# Fitting a helical minibinder to an NTF2 domain

How can a helix bind a surface where greasy side chains lie beside loops with exposed backbone? The first call for nonpolar partners, while the second need hydrogen bonds to replace any water they lose. That is the problem at this site on an NTF2 domain-containing protein from Pentapetalae. All structures and changes in binding described here are computed predictions, not measurements.

The target sequence is: MDPDAVAKAFVEHYYSTFDANRSGLANLYRESSMMTFEGQKGSQGIVAKLTSLPFQQCKHSITTVDCQPTGPAGGMLVFVSGNLQLVGEQRALKFSQTFHLMSTLQGDVYVLNDIYRLNHA

The starting binder, 94 residues long, is: SARERLIEAYRELIRALAELYRAALRAYRRGRNPERARELAREVRESIKNVAKVLRKFEANYDPSQRWRFALSLRQFERRFLAMRERLREIAAQ

The two are predicted to dock like this:
């Protein structure tokens, strides 16, 4: 499966899970994972942070997906841009998100780095 | 099919790792760098176990929407295999 197809399938899985039941993203984050959300860095409680967001009902619509292999270790950098529609809001927000995907020695796939930005302006 | 191609790629990697394991054991028996060769053989054996376990999960619980996970894992297993093969070359050259 080519890298672009892998990245697109990951993105489809991630946002469908996020929008439907974001606690289902727990298996993608590990102790070593780091997330920056709107400039706030954290490596503990990433799933709890995601579930605490005031996005009770939301829809991510994807505009672009780009990917690059990273280094000889075979990681994958994934960049996503699109729109976030919140229930009760007429105007969608633009968002972007960057993932660095890795796997453990046991073959468990996870997000090592995650940067999420909403475009408020 | 995409499923069959991915399974075959996993099996091919397991065969390549088995060959690398045997080569590491030969390097150990020849004695030039026995401690390094033994450590590499242990790592290769552990890699075979991990790759085989992932393949068994994929075959037993096939879900097309999750195929991307196994493709990404395979890519990383292949990169680790290449690094271990290069280590054997270095051990054999010393």
């Amino acid at each position: 499966m080519d890298p672009d197809a892998v990245a697109k399938a990951f993105v489809e899985h991630y946002y469908s899970t996020f929008d439907a039941n974001r606690s289902g993203l727990a298996n993608l984050y590990r102790e070593s994972s780091m997330m920056t959300f709107e400039g706030q860095k954290g490596s503990q409680g990433i799933v709890a942070k995601l579930t605490s967001l005031p996005f009770q009902q939301c829809k991510h619509s994807i505009t672009t997906v780009d990917c690059q292999p990273t280094g000889p270790a075979g990681g994958m950098l994934v960049f996503v841009s699109g729109n976030l529609q919140l229930v009760g809001e007429q105007r969608a927000l633009k968002f972007s998100q960057t993932f660095h995907l890795m796997s453990t020695l046991q073959g468990d796939v996870y997000v090592l780095n995650d940067i999420y930005r909403l475009n408020h302006a | 099919s995409a499923r069959e191609r991915l399974i075959e790629a996993y099996r091919e990697l397991i065969r390549a790792l088995a060959e690398l394991y045997r080569a590491a054991l030969r390097a150990y028996r020849r004695g030039r760098n026995p401690e390094r060769a033994r450590e590499l053989a242990r790592e290769v054996r552990e890699s075979i176990k991990n790759v085989a376990k992932v393949l068994r999960k994929f075959e037993a619980n096939y879900d097309p929407s999750q195929r991307w996970r196994f493709a990404l894992s395979l890519r990383q297993f292949e990169r680790r295999f290449l690094a271990m093969r290069e280590r054997l070359r270095e051990i054999a050259a010393q």

## The third helix and its neighboring loops

By the best estimate, do L72F and F77L together strengthen, weaken or preserve binding? In the binder's third helix, Leu72 rests against target Val6, Leu101 and Val109, and Phe77 against Gln106 and Gly107.

They weaken it, by this estimate. Phe72 additionally reaches target Gly75, Met76, Met102 and Ser103, but Leu77 only grazes Leu105, and binder Asn50 loses its hold on that loop. Either replacement could be responsible.

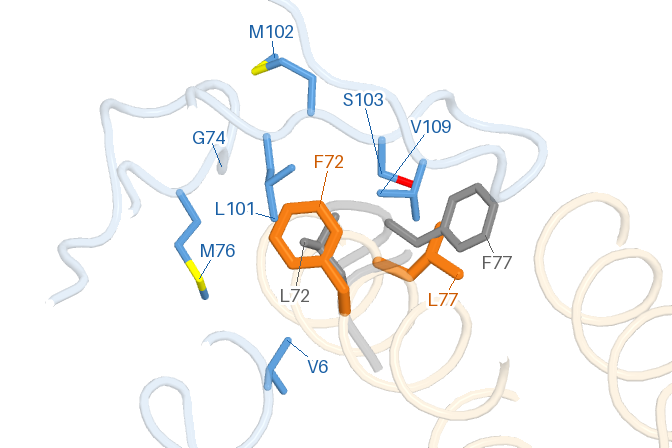
L72F and F77L are shown with target Val6, Met76, Leu101 and Val109, with old side chains gray, new ones orange and target residues blue. These views use one predicted model apiece and draw its polar contacts as dashes; the text goes by what most predictions agree on, which may be fewer bonds.

How does an R80V variant compare with the starting design, whose Arg80 hydrogen-bonds to the backbone of target Ser103 and Thr104 and leans on Leu105?

It is predicted to bind more weakly. Val80 hardly reaches Leu105, and binder Gln76 loses contact with target Gly74 and Met102. The likely cause is that valine's short side chain cannot donate hydrogen bonds.

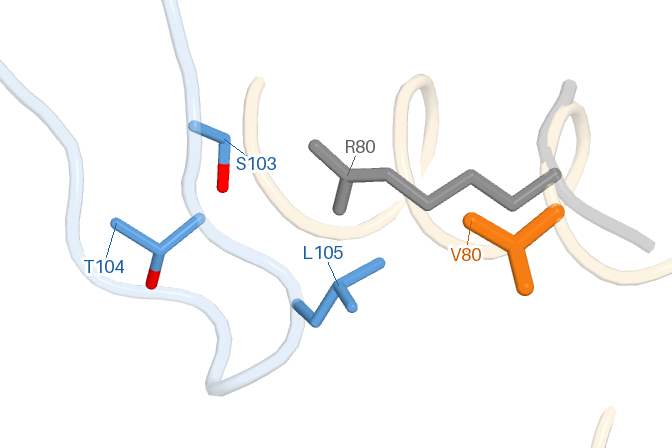
R80V is shown beside target Ser103, Thr104 and Leu105.

Are Q66N and L72K expected to increase affinity? Binder Gln66 hydrogen-bonds to target His13, while Leu72 occupies the nonpolar patch around Val6.

No; a large decrease is expected. Asn66 has no lasting contact. Lys72 hydrogen-bonds to target Ser103 and the Gly74 backbone, but lies among Met76, Leu101 and Val109. Burying a charge there may be costly, as may losing the His13 bond.

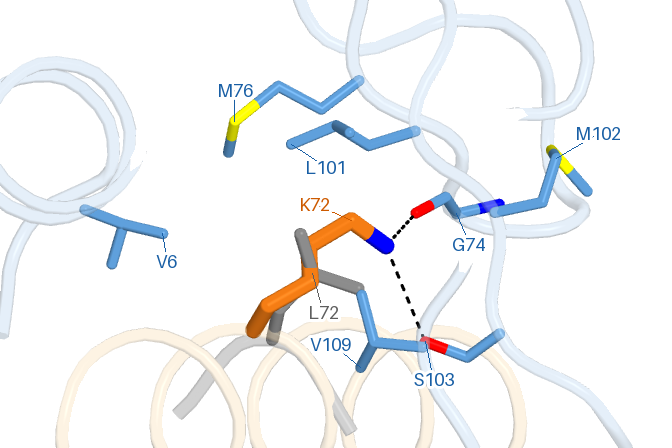
L72K is shown among target Gly74, Met76, Leu101, Ser103 and Val109.

If the best design so far acquires F77W, enlarging the ring that lies on target Gln106 and Gly107, which way does binding move?

Downward, the prediction says. Trp77 meets target Leu105 instead, and binder Asn50 and Ser73 lose their hydrogen bonds to that loop, although Val54 and Lys57 now reach it. The bigger ring seems to change how the loop is seated.

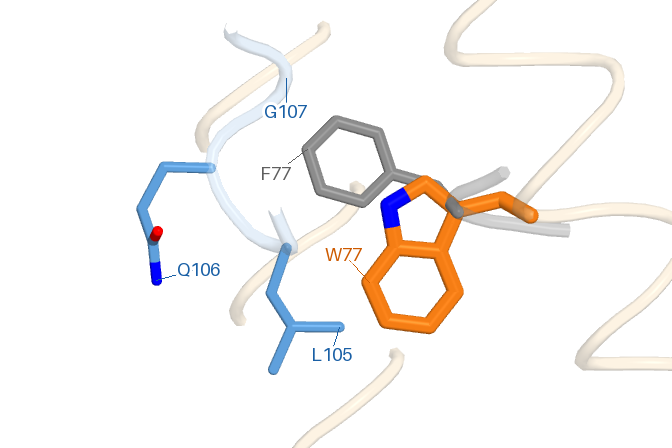
F77W is shown with target Leu105, Gln106 and Gly107.

What is the estimated effect of Q66R with F77I, which replace the binder's hydrogen-bonding partner for target His13 and its ring against Gln106 and Gly107?

Binding weakens greatly, by this estimate. Neither new side chain keeps a steady contact. Binder Arg69 takes over the His13 bond, but Asn50 again lets go of the loop. A branched isoleucine probably substitutes poorly for a flat ring, though its share of the loss is unknown.

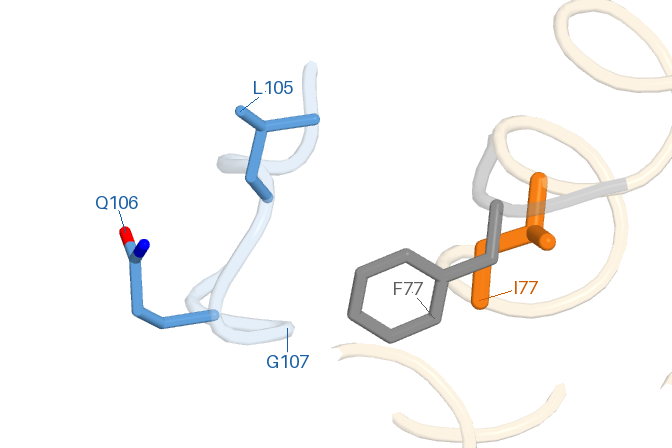
F77I is shown with target Leu105, Gln106 and Gly107.

How does a variant with N50A and L72F bind? Asn50, on the binder's second helix, hydrogen-bonds to the target's Leu105 backbone and touches Gln106; Leu72 touches Val6, Leu101 and Val109.

It is modelled to bind more weakly than the best design so far. Ala50 still touches Gln106 but forms no hydrogen bond, while Phe72 spreads onto target Met76, Met102 and Ser103. The missing bond, crowding by the ring, or both may account for the result.

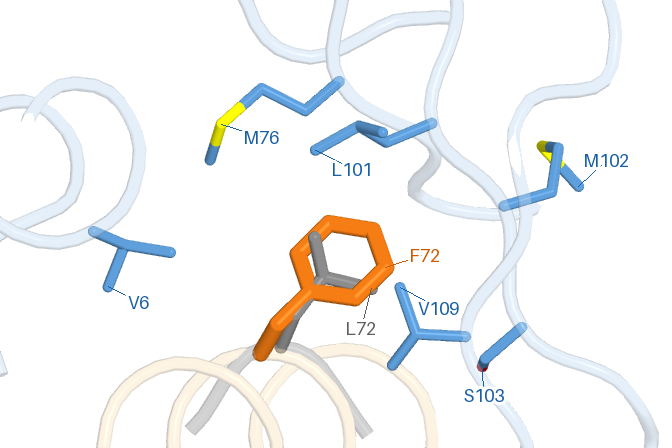
L72F is shown among target Val6, Met76, Leu101, Met102, Ser103 and Val109.

Is R80D expected to raise affinity, putting an acid where binder Arg80 bonds to the backbone of target Ser103 and Thr104?

No; a steep fall is expected. Asp80 loses those bonds and merely brushes target Leu105. Backbone carbonyl oxygens suit a positive donor and repel a carboxylate, which may be why aspartate costs more than valine.

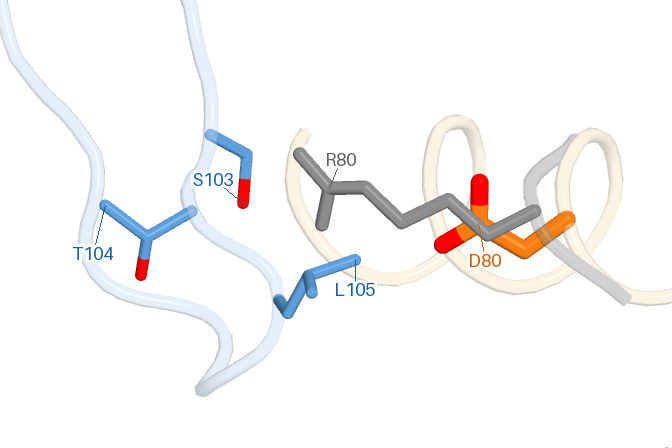
R80D is shown beside target Ser103, Thr104 and Leu105.

## The target's amino terminus and glycine-rich loop

Suppose the binder acquires R75L and Q76G: where does binding go? Arg75 touches target Pro69. Gln76 hydrogen-bonds to target Gly74 and Ser103 and also contacts Met102.

Upward, by prediction, and this becomes the best design so far. Leu75 settles against target Met1, Pro3 and Val6, whereas Gly76 scarcely meets its former partners. Binder Trp68 also gains target Leu28. Leucine plausibly suits this nonpolar corner, and glycine may let the helix sit closer, but neither replacement is tested alone.

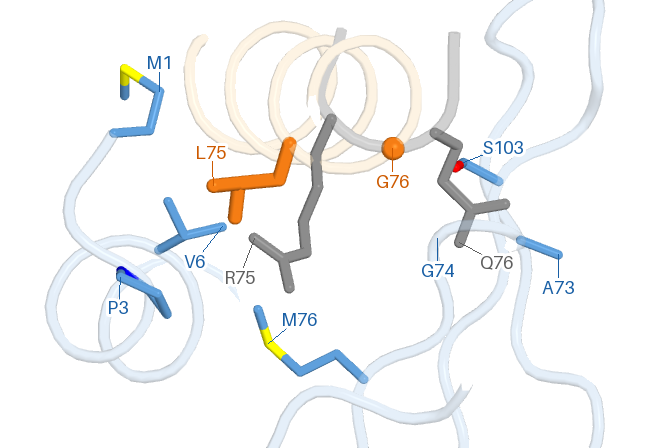
R75L and Q76G are shown with target Met1, Pro3, Val6, Gly74 and Ser103.

On this new background, do R69K and R79Q strengthen, weaken or preserve binding? Binder Arg69 hydrogen-bonds to target Asn27 and touches Val109; Arg79 lies along Pro69 and Gly74.

They are predicted to preserve it, and are not kept. Lys69 retains only Val109. Gln79 touches target Gly71 and Gly74 and bonds to the Gly75 backbone, suggesting that a neutral amide can serve this loop.

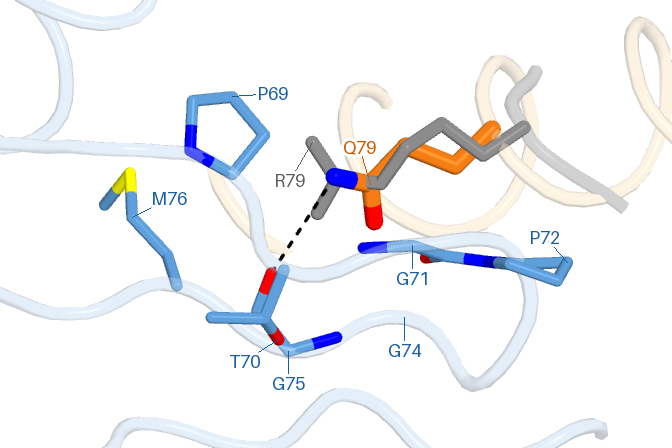
R79Q is shown with target Pro69, Gly71, Gly74 and Gly75.

How does a variant carrying A71I and L72R compare with the best design so far? Both original residues touch target Val6, and Leu72 also meets Leu101 and Val109.

It is predicted to bind far more weakly. No reliable bound arrangement emerges, so its contacts are unknown. A bulky charge facing nonpolar residues is a plausible cause, as with lysine, though isoleucine may contribute.

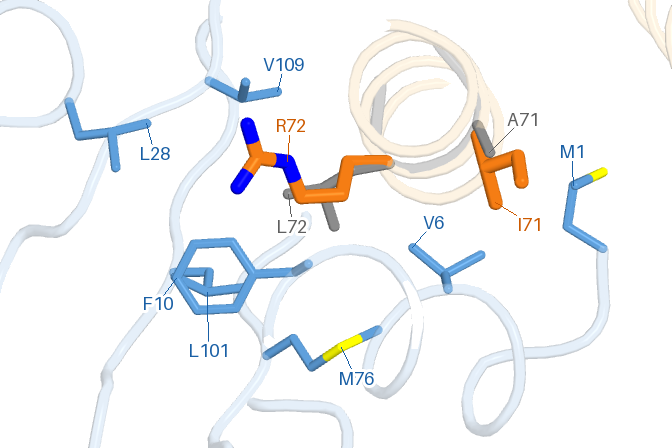
A71I and L72R are laid onto the earlier design's pose, near target Met1, Val6, Leu101 and Val109.

## The central patch and its surroundings

Should R69K alone increase affinity, given that binder Arg69 contacts target Asn27 and Val109?

No; essentially no change is expected, and arginine stays. Lys69 keeps Val109 and drops the Asn27 hydrogen bond, which therefore seems to add little. This also suggests that R79Q is roughly neutral in the earlier pair.

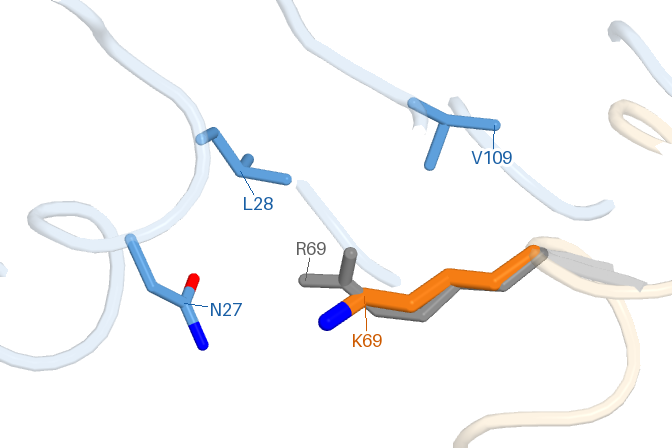
R69K is shown with target Asn27, Leu28 and Val109.

Which direction does binding take with F58I, at a position on the binder's second helix that has no stable target contact?

Probably none; the prediction stays flat, and Phe58 is retained. Ile58 likewise stays clear of the target, presumably why it matters little, even though binder Ala71 picks up target Met1.

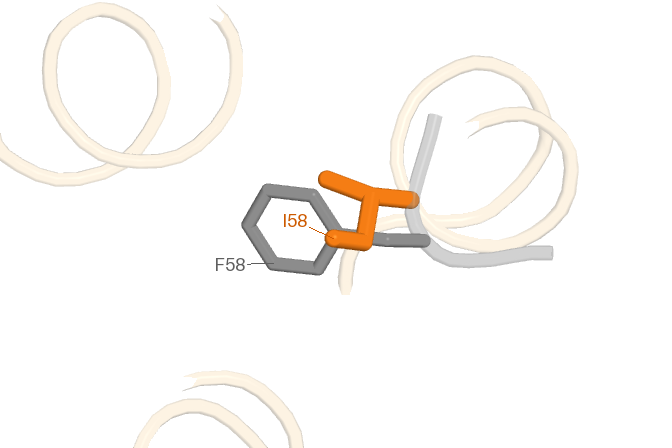
F58I is shown with no target residue near enough to draw.

What is the best estimate for L72A, which trims the binder side chain lying on target Val6, Leu101 and Val109?

Binding strengthens, by this estimate, and L72A joins R75L and Q76G in the best design so far. Ala72 touches only Val109, but binder Arg69 gains a hydrogen bond to that residue's backbone, and Leu75 reaches target Met76. Less bulk here may let neighboring residues fit more snugly.

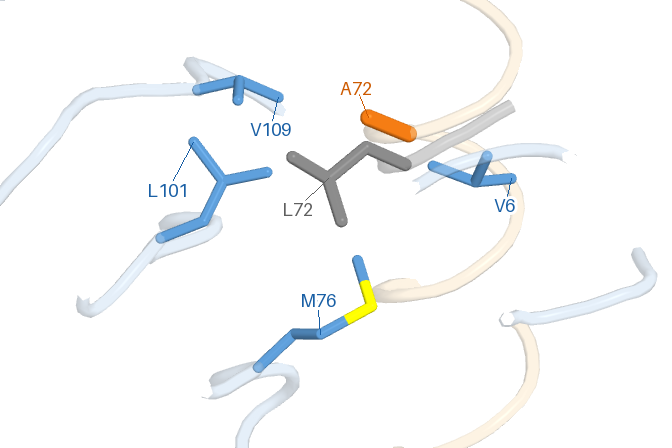
L72A is shown among target Val6, Met76, Leu101 and Val109.

## The rim of the site

How does a variant with R79M and R80E bind? Binder Arg79 now touches target Pro69 and Gly74 and bonds to the Gly75 backbone. Arg80 bonds to the backbone of target Ala73, Ser103 and Thr104.

Its computed binding is much weaker than that of the best design so far. Met79 keeps only Pro69, Glu80 just skims target Pro72, and all those hydrogen bonds vanish, as does binder Asn50's. The resemblance to R80D points toward the acid, without clearing methionine.

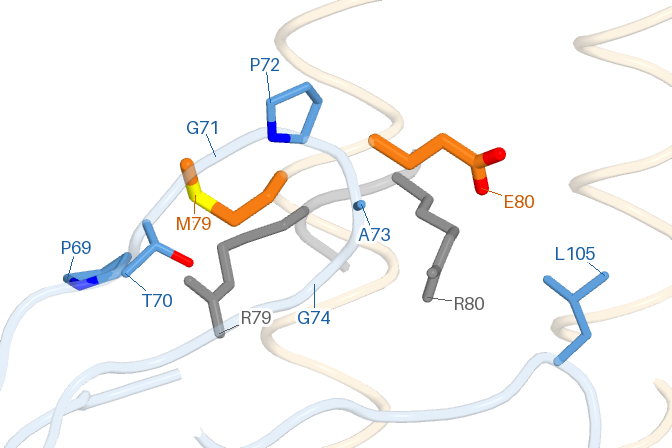
R79M and R80E are shown with target Pro69, Pro72, Ala73, Gly74 and Leu105.

Is higher affinity expected from A71M with R79Q? Binder Ala71 is only just within reach of target Met1 and Val6, while Arg79 engages Pro69, Gly74 and Gly75.

No; about the same affinity is expected, so neither is adopted. Met71 covers target Met1, Ala5, Val6 and Ala9, and Gln79 bonds to the Gly74 backbone, but binder Leu75 loses target Met76. The gains and losses may cancel.

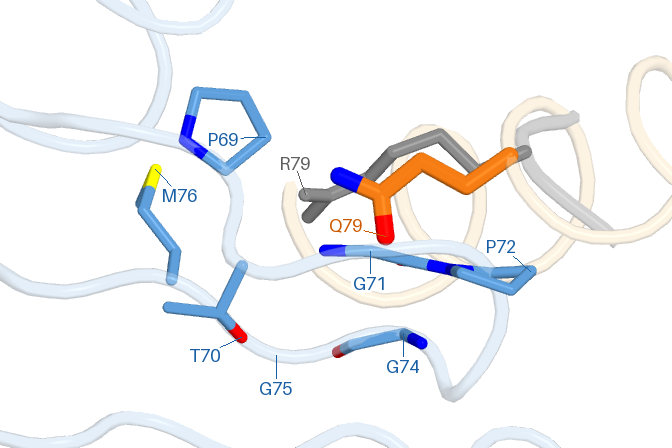
R79Q is shown beside target Pro69, Gly74, Gly75 and Met76.

If the binder takes on S73K and R79K, which way does binding move? Ser73 hydrogen-bonds to the backbone of target Gly107, and Arg79 to that of Gly75.

Sharply downward, according to the prediction. Both bonds survive, and Lys73 even adds a salt bridge to target Asp108. However, Lys79 misses target Pro69, binder Trp68 leaves target Val109, and Arg69 loses its backbone bond there. Lysine may be too large at position 73, but the contacts do not clearly explain so big a drop.

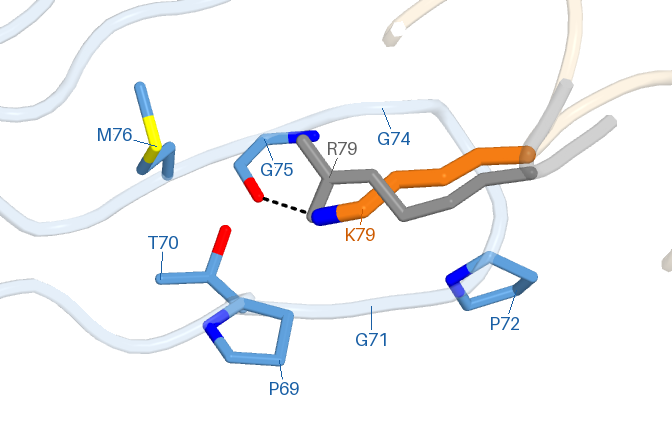
R79K is shown beside target Pro69, Gly74 and Gly75.

Does E78A strengthen, weaken or preserve binding? Binder Glu78 lies against target Met1 and hydrogen-bonds to its backbone.

It preserves it, by this estimate, and is not carried forward. Ala78 makes no persistent contact, and binder Leu75 loses target Met76. A bond to a chain end, often mobile and exposed to water, may be worth little.

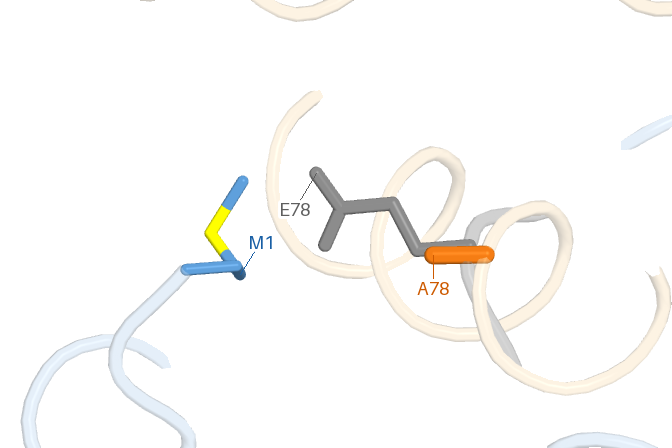
E78A is shown next to target Met1.

## The interface as a whole

The best design overall carries L72A, R75L and Q76G. It has a confidently modelled interface and is predicted to bind far better than the start.

Its sequence is: SARERLIEAYRELIRALAELYRAALRAYRRGRNPERARELAREVRESIKNVAKVLRKFEANYDPSQRWRFAASLLGFERRFLAMRERLREIAAQ

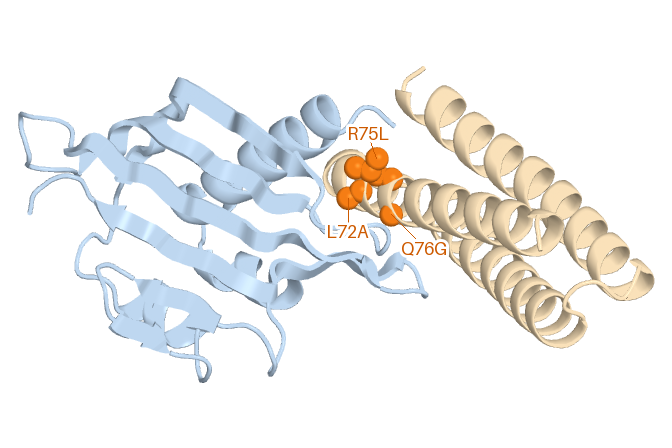
The final complex is shown with the target pale blue, the binder pale orange and side chains that differ from the start as orange spheres.

What does this target want from a binder? The predictions favor a third helix with small central residues and larger nonpolar ones nearby. Alanine suits position 72, at least alongside Leu75 and Gly76, which are favored as a pair. Leu75 covers target Met1, Pro3, Val6 and Met76. Trp68, never varied, lies against target Ala9, Phe10, His13, Leu28 and Val109.

At the target's loops, the predictions favor binder Arg80 for backbone hydrogen bonds and Phe77 for its flat ring. Keeping the small polar Asn50 and Ser73, and Gln66, also looks prudent, on paired evidence only. Binder positions 58, 69, 71, 78 and 79 tolerate some change. The predictions argue against acids or valine at 80 and tryptophan at 77, and, less directly, against aliphatic residues at 77, bulky or charged ones at 72, and lysine at 73.